Fitting an antibody Fv to ribosomal protein uL23

The site on large ribosomal subunit protein uL23, from Boreoeutheria, poses a problem of mixed chemistry. Aromatic and aliphatic side chains lie among aspartates, lysines and exposed backbone, so a binder has to cover greasy surface without stranding polar groups away from water. Here the binder is an antibody Fv. None of the candidates has been made or assayed, and their structures and binding effects are all predictions.

The target sequence is: MFRRQKEKTGLEALYLGNSKWKSAPRRNKLDHYAIIKFPLTTESAMKKIEDNNTLVFIVDVQANKHQITQAVKKLYDMDVAKVNTLIRPDEEKQAYVQLAPDYDALDVANKIGII

The starting Fv is: VH: QVQLPESGPRLVKPSETLSLTCSVSGESITNPKNLWTWIRQHPGKGLEWIGNIGAFGIPNYSPSLKTRLTISIDTSKNQFYLRLNSATAADTAVYYCARMPIPFGRKASPDDVDVVWGQGTTVTVSS VL: DIVMTQSPLSLPVTPGEPASISCRSSQSLQIRTGKNNLDWYLQKPGQSPQLLIYLASKRASGVPDRFSGSGSGTYFTLKISRVEAEDVGVYYCMQNLRKPYTFGQGTKVEIK

The two are predicted to dock like this:
Amino acid sequence: MFRRQKEKTGLEALYLGNSKWKSAPRRNKLDHYAIIKFPLTTESAMKKIEDNNTLVFIVDVQANKHQITQAVKKLYDMDVAKVNTLIRPDEEKQAYVQLAPDYDALDVANKIGII
Amino acid sequence: QVQLPESGPRLVKPSETLSLTCSVSGESITNPKNLWTWIRQHPGKGLEWIGNIGAFGIPNYSPSLKTRLTISIDTSKNQFYLRLNSATAADTAVYYCARMPIPFGRKASPDDVDVVWGQGTTVTVSS
Amino acid sequence: DIVMTQSPLSLPVTPGEPASISCRSSQSLQIRTGKNNLDWYLQKPGQSPQLLIYLASKRASGVPDRFSGSGSGTYFTLKISRVEAEDVGVYYCMQNLRKPYTFGQGTKVEIK
């Protein structure tokens, strides 16, 4: 392609060596939901729930710890003790969201439907 | 105002699949604070939780029905579904869908815990 | 499965008088934070169930203050301080601590 059109995933699955097009996000409740993509339900993630009062999510790669904390507070009305993040080999961002002591991550996980 | 009408065939033959749709209006089914729930009530009996599904698409099933049961969600149609394979007369019941909000916080308001039920649809399994 | 047992199963009442319904669970419904995962529902004749009480003691939106819930662990009570005619129906307790979520058998409240 002499111009680099696009894939939607299809757009970007096929092209060229350059940059991606972005649309401007809107700042509302959907922005907070978009930061939190989905929970991990792996055995290691379940162990974090049980042992460390911690939920594990895949999040927007551009989100920082403060934004992740605010997203959890707004979406779920929960206090967060701390957030740690890492970048996975597949370049997704993984967030460890430790809940404040007055929240029970196992109960929360059951209620949001991840276990 | 949130409404959850159930729809689907009211008569199902034994061994066939019982299929129901819950159409959600007045709220997005993608709200992560809600569990989209199926509950049934056999004639003259109490309530039985069948299962639920959250916005992340992970279903949970009653163990007694798990081998025959599928609950799924279609966010583009704002609907969630019940399929119960190999129906028997024991599956005759009124089927309700419900939105069951999740009260996590110490400061959750009463509105955050508002449970909304559909009107219920009677499904009869008979030859 | 957590078994929920209600008592009584039938409760004839006179309007203006108090009523009390108990609910016992086969396991504690209390989580580490002290909250109790116990709800109360009313199903009026010919209607879908409606939530009355959540977390054992908190009234749902629009529920009159004559309804109150109490209890902890394995034993819970719903009280109606002055029964009104529109309070007739079947009352259910439900636990949402462990799947499958389970209901009590129901208590049918009716006018004498």

Numbering is sequential along each chain and follows no antibody scheme. Binder residues are marked heavy-chain or light-chain, and all others belong to the target. Each candidate is built from, and compared with, the parent sequence, meaning the best design so far.

The first candidate pairs heavy-chain F56I in CDR-H2 with light-chain T33S in CDR-L1, and it is predicted to weaken binding. The phenylalanine rests against target F38 and P39, whereas isoleucine only grazes Y76. Serine keeps the threonine's contact with target D102 but gives up Y103. The pose shifts, and heavy-chain I58 leaves target I114. A flat ring may suit that hydrophobic strand better than a branched side chain, though this candidate cannot separate the swaps.

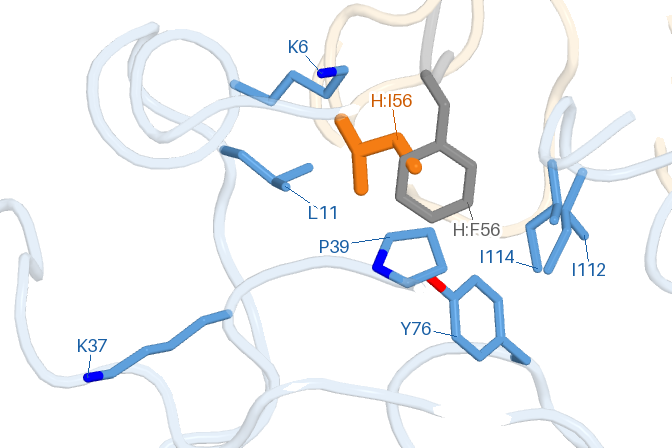
Heavy-chain F56I is shown with the old side chain in gray, the new one in orange, and target residues including K37, P39, Y76 and I114 in blue. Only one of the repeated predictions is pictured each time, with dashes for its possible hydrogen bonds; only those that persist from model to model count as bonds in the text.

Heavy-chain T30I in CDR-H1, together with light-chain N37F in CDR-L1, is far inferior by the score. In the parent sequence the threonine has no consistent partner, while the asparagine hydrogen-bonds to target D107. The candidate cannot be placed on the target reliably, so its new contacts are unknown. Putting a bulky ring where a carboxylate had a hydrogen-bond donor is a plausible cause, but the heavy-chain swap could also contribute.

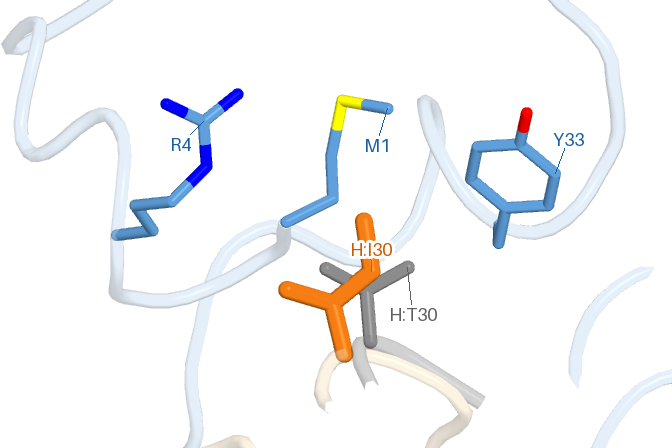
Heavy-chain T30I is shown with target M1, R4 and Y33.

Light-chain I31Y, alone in CDR-L1, is predicted to diminish binding sharply. Isoleucine lies against target D107, and tyrosine meets D104 and L106 instead. Light-chain T33 loses its packing with target D102, as do light-chain N96 with target K111 and heavy-chain P32 with target Y76. The larger ring seems not to fit the isoleucine's place, and the disturbance spreads across both chains.

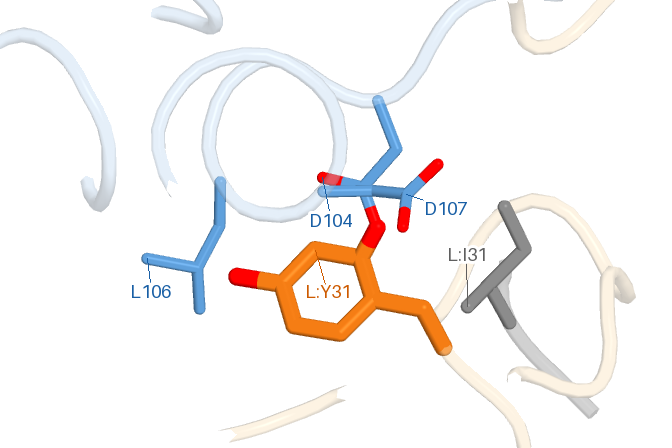
Light-chain I31Y is shown with target D104, L106 and D107.

Heavy-chain I102S in CDR-H3 comes with light-chain L97I in CDR-L3, and the pair is predicted to strengthen binding. The heavy-chain position trades packing against target K111 and I112 for a hydrogen bond to the K111 backbone. The light-chain position loses its backbone hydrogen bond to target N110 and now only brushes it. Meanwhile heavy-chain K33 gains contact with target Y76, and heavy-chain F56 with target F57 and I114. A small polar residue may let the neighboring loops settle closer, but the credit belongs to the pair. Both swaps enter the parent sequence.

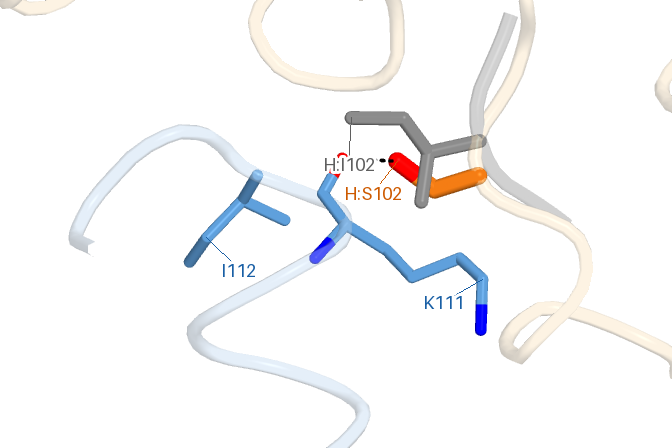
Heavy-chain I102S is shown with target K111 and I112.

With heavy-chain D114T in CDR-H3 and light-chain K35L in CDR-L1, the Fv is more likely to bind, by the model. Neither new residue holds a steady contact, and of the old ones only the lysine skims the target, at D102. Heavy-chain P103 gains a backbone hydrogen bond to target K111 as heavy-chain S102 loses its own bond to that residue, and light-chain I31 loses a contact with target D104. These exchanges do not clearly explain the gain, which may come from loop shape. Both swaps are carried forward.

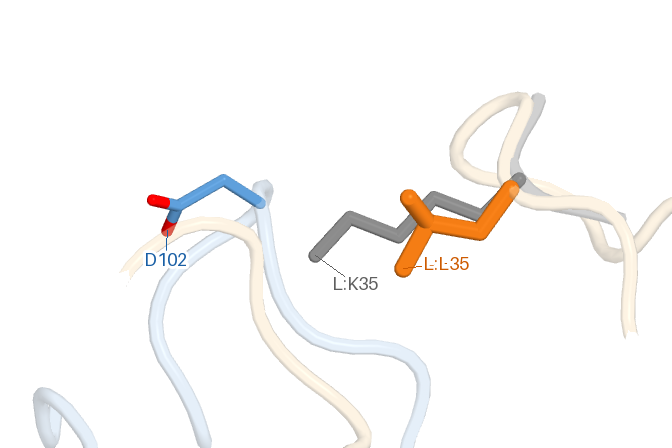
Light-chain K35L is shown with target D102.

Light-chain R32Y in CDR-L1 is predicted to weaken binding greatly. The arginine hydrogen-bonds to target N53 and, through its backbone, to D104. With tyrosine there is no trustworthy arrangement of the complex to inspect. One reading is that a rigid ring cannot be accommodated beside this polar target loop. The result does not establish that arginine itself is required.

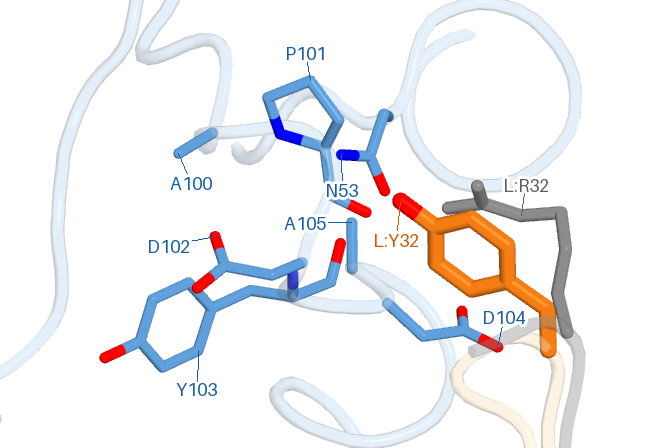
Light-chain R32Y is laid onto the earlier design's pose, with target N53 and A100 through A105.

Heavy-chain K33V in CDR-H1 plus light-chain I31A makes a candidate much less likely to bind, by the model. The lysine lies along target Y76 and forms a salt bridge with D77, while valine makes only glancing contact with L75, Y76 and K111. Alanine still meets target D107, as isoleucine does. The pose moves, and light-chain R32 exchanges its hydrogen bond to target N53 for a salt bridge with D104. Losing the lysine's reach and charge is a likely cost, although trimming the light-chain side chain may matter too.

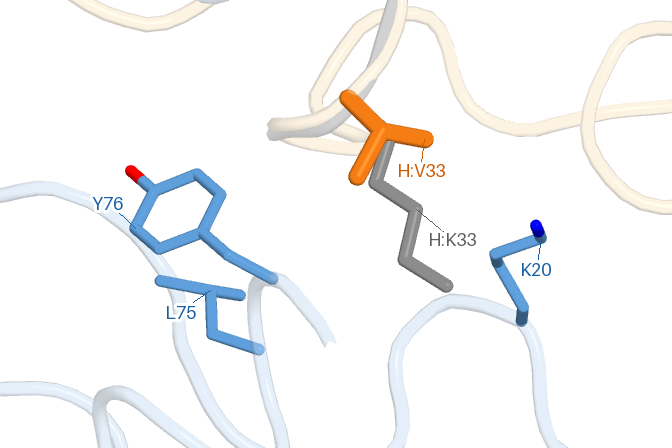
Heavy-chain K33V is shown with the old binder laid onto the new pose, beside target K20, L75 and Y76.

Heavy-chain P101R in CDR-H3 is predicted to boost binding. Neither proline nor arginine makes lasting contact with the target, so the effect appears indirect. Heavy-chain K33 gains packing with target L75, and heavy-chain L35 with target I112. Against that, heavy-chain F56 leaves target I114 and light-chain K99 loses a hydrogen bond to target N110. Releasing the proline's backbone constraint may help the loops seat, or the added charge may suit a site with several aspartates. The swap joins the parent sequence.

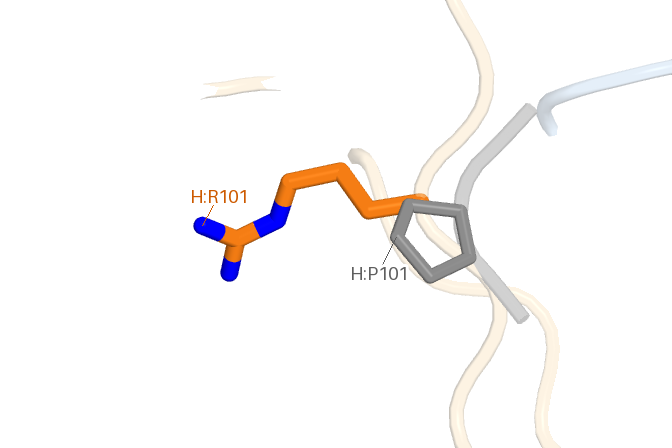
Heavy-chain P101R is shown with no target residue near enough to draw.

The adjacent CDR-H3 swaps heavy-chain F104Y and G105F leave predicted binding about the same. The phenylalanine nestles among target Y76, M78, Y103, V108, K111 and I112. Tyrosine keeps much of this and hydrogen-bonds to the Y76 backbone, but stops packing against Y76 and I112. The ring replacing glycine leans on target Y103, while heavy-chain K107 loses its salt bridge with target D79. Gains and losses may cancel, and the parent sequence stays.

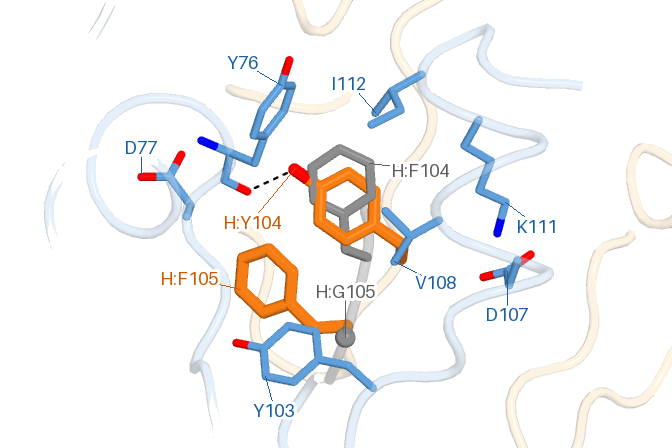
Heavy-chain F104Y and G105F are shown with target residues including Y76, Y103, V108, K111 and I112.

Light-chain L55V in CDR-L2 is about level with the parent sequence by the score. Leucine only just reaches target K111, and the shorter valine falls away from it, so there is probably little to lose. Heavy-chain K33 also slips off target L75 without evident cost. The swap is not kept.

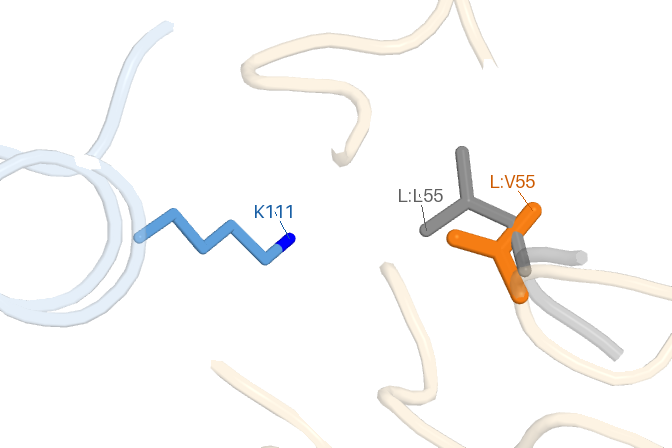
Light-chain L55V is shown with target K111.

Heavy-chain I58V in CDR-H2 has little predicted effect on binding. Removing a methyl group reduces packing against target I114 to a light touch on G113 and I114. Heavy-chain N60 loses its hydrogen bond to the target I115 backbone, while heavy-chain P32 picks up target L14. The grip on the target's C-terminal tail appears to tolerate some loosening. The parent sequence retains isoleucine.

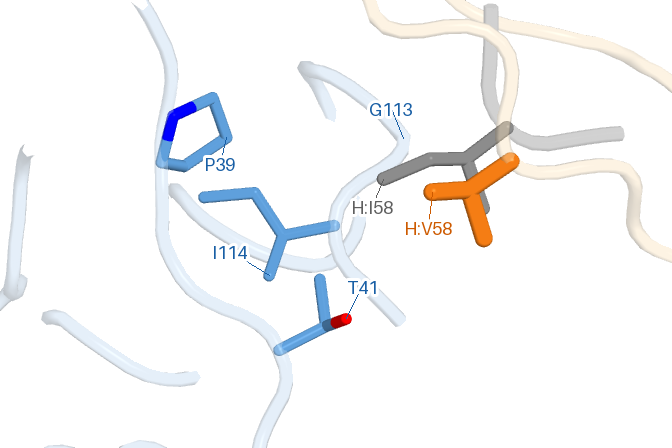
Heavy-chain I58V is shown with target P39, T41, G113 and I114.

With heavy-chain K107V in CDR-H3, the Fv is about as likely to bind as before, by the model. The salt bridge to target D79 disappears and valine finds no regular partner, though heavy-chain F56 regains target I114. An ion pair often barely repays the cost of taking its charges out of water, which may be the case here. This swap is also left behind.

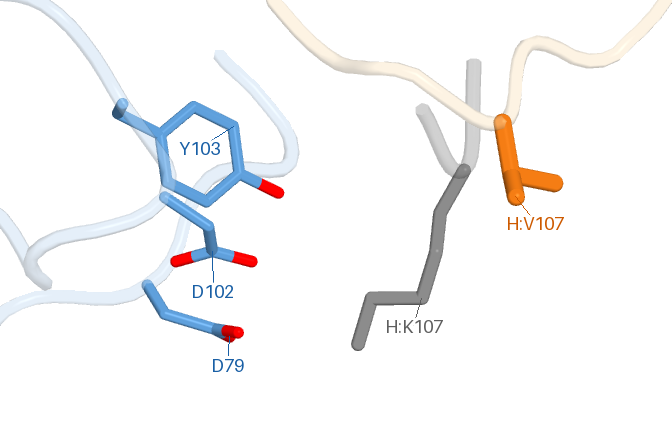
Heavy-chain K107V is shown with target D79, D102 and Y103.

Heavy-chain G105Q, combined with light-chain Y101K in CDR-L3, is predicted neither to strengthen nor to weaken binding appreciably. Where glycine hardly meets target Y103, glutamine lies against it and hydrogen-bonds to both D102 and Y103. Lysine preserves the tyrosine's hydrogen bond to target N110 but not its packing. The salt bridge to target D79 goes, as does the bond from light-chain K99 to the target N110 backbone. The new contacts seem merely to offset the lost ones, and neither swap is adopted.

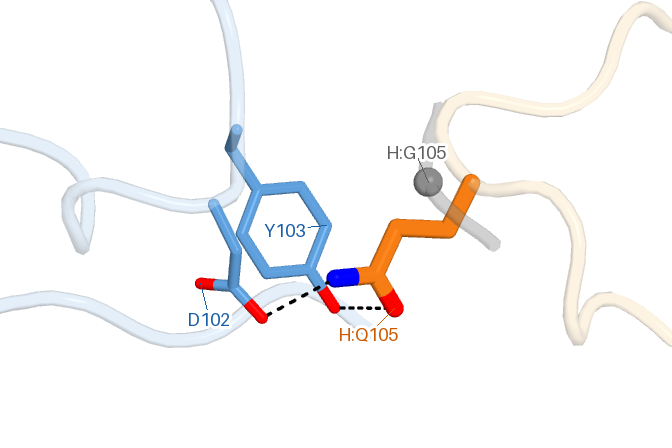
Heavy-chain G105Q is shown with target D102 and Y103.

Heavy-chain P32D in CDR-H1 and heavy-chain N60L in CDR-H2 together come out roughly even by the score. Aspartate sits against target L75 and Y76, as proline does. Leucine replaces the asparagine's hydrogen bond to the target I115 backbone with packing against G113 and I115. The pose shifts, which suggests that the interface can adjust to quite different chemistry at these positions. The parent sequence is unchanged.

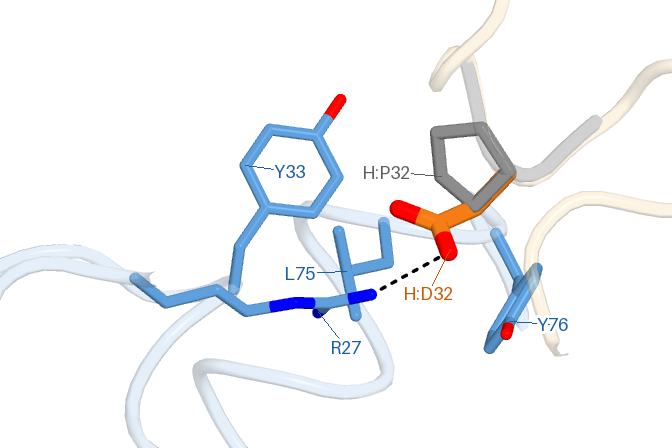
Heavy-chain P32D is shown with the old binder laid onto the new pose, beside target R27, Y33, L75 and Y76.

Light-chain T33S, now paired with light-chain L55F, leaves predicted binding essentially where it is. Threonine contacts target D102, Y103 and D104, whereas serine only grazes D102. Phenylalanine is as marginal to target K111 as leucine. Light-chain R32 gains a hydrogen bond to the target E50 backbone and packing with D104, perhaps in compensation. Tolerance of serine here points toward heavy-chain F56I as the trouble in the first candidate, though the background and partner swap differ. Neither swap is kept.

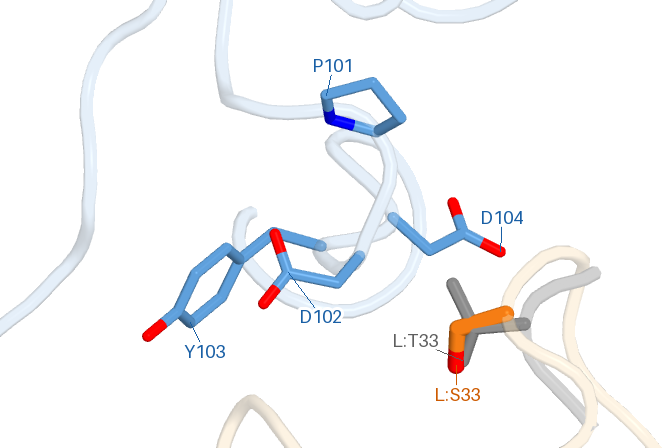
Light-chain T33S is shown with target P101, D102, Y103 and D104.

Light-chain R32S is comparable to the parent sequence by the score. Arginine hydrogen-bonds to target N53 and the backbone of P101 and Y103. Serine gives these up, but keeps the bond from its own backbone to target D104 and adds one from its hydroxyl. Since a short neutral residue serves about as well, the earlier tyrosine result more likely reflects ring bulk than lost charge. Arginine stays.

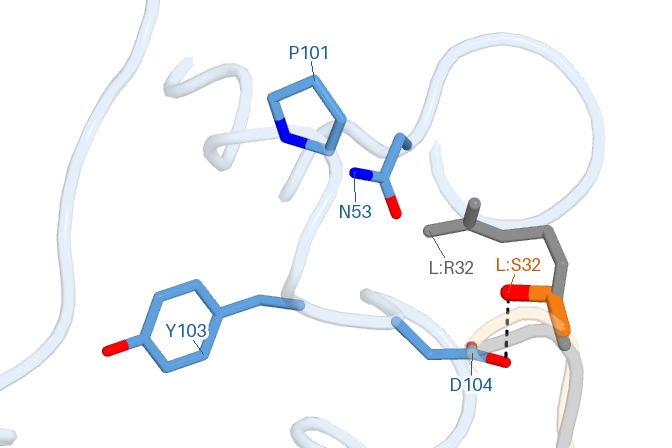
Light-chain R32S is shown with target N53, P101, Y103 and D104.

The best design overall carries heavy-chain P101R, I102S and D114T with light-chain K35L and L97I. It is far superior to the starting Fv by the score, and its interface is modelled with confidence.

Its sequence is: VH: QVQLPESGPRLVKPSETLSLTCSVSGESITNPKNLWTWIRQHPGKGLEWIGNIGAFGIPNYSPSLKTRLTISIDTSKNQFYLRLNSATAADTAVYYCARMRSPFGRKASPDDVTVVWGQGTTVTVSS VL: DIVMTQSPLSLPVTPGEPASISCRSSQSLQIRTGLNNLDWYLQKPGQSPQLLIYLASKRASGVPDRFSGSGSGTYFTLKISRVEAEDVGVYYCMQNIRKPYTFGQGTKVEIK

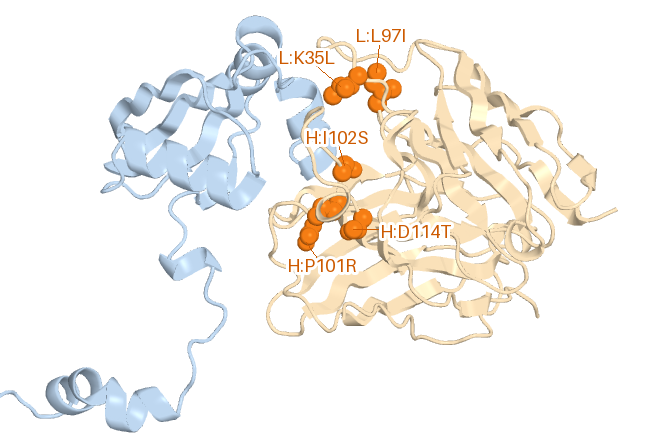
The whole final complex is shown with the target in pale blue, the binder in pale orange, and the side chains that differ from the start as orange spheres.

The predictions favor a binder with aromatic rings on this target's hydrophobic patches. Heavy-chain F104 occupies the surface around target Y76, M78, V108 and I112, with tyrosine tolerated in the one pairing tried, and heavy-chain F56 covers target F38 and P39. Around them they favor polar partners: a long, positive heavy-chain K33 for target D77, a hydrogen-bonding light-chain N37 for target D107, and backbone bonds from CDR-H3 and CDR-L3 to target K111 and N110. The evidence for each of these side chains comes from paired swaps, so it remains an inference.

The predicted gains come with a small polar residue at heavy-chain 102 and with swaps that scarcely meet the target, of which only heavy-chain P101R is tested alone. There is latitude at heavy-chain 32, 58, 60, 105 and 107 and at light-chain 55 and 101, where changing contacts makes little computed difference. Light-chain 31 is best left as isoleucine, and light-chain 32 accepts either arginine or serine. The things to avoid are aromatic bulk at light-chain 31, 32 and probably 37, and, less certainly, branched aliphatic replacements for heavy-chain K33 and F56.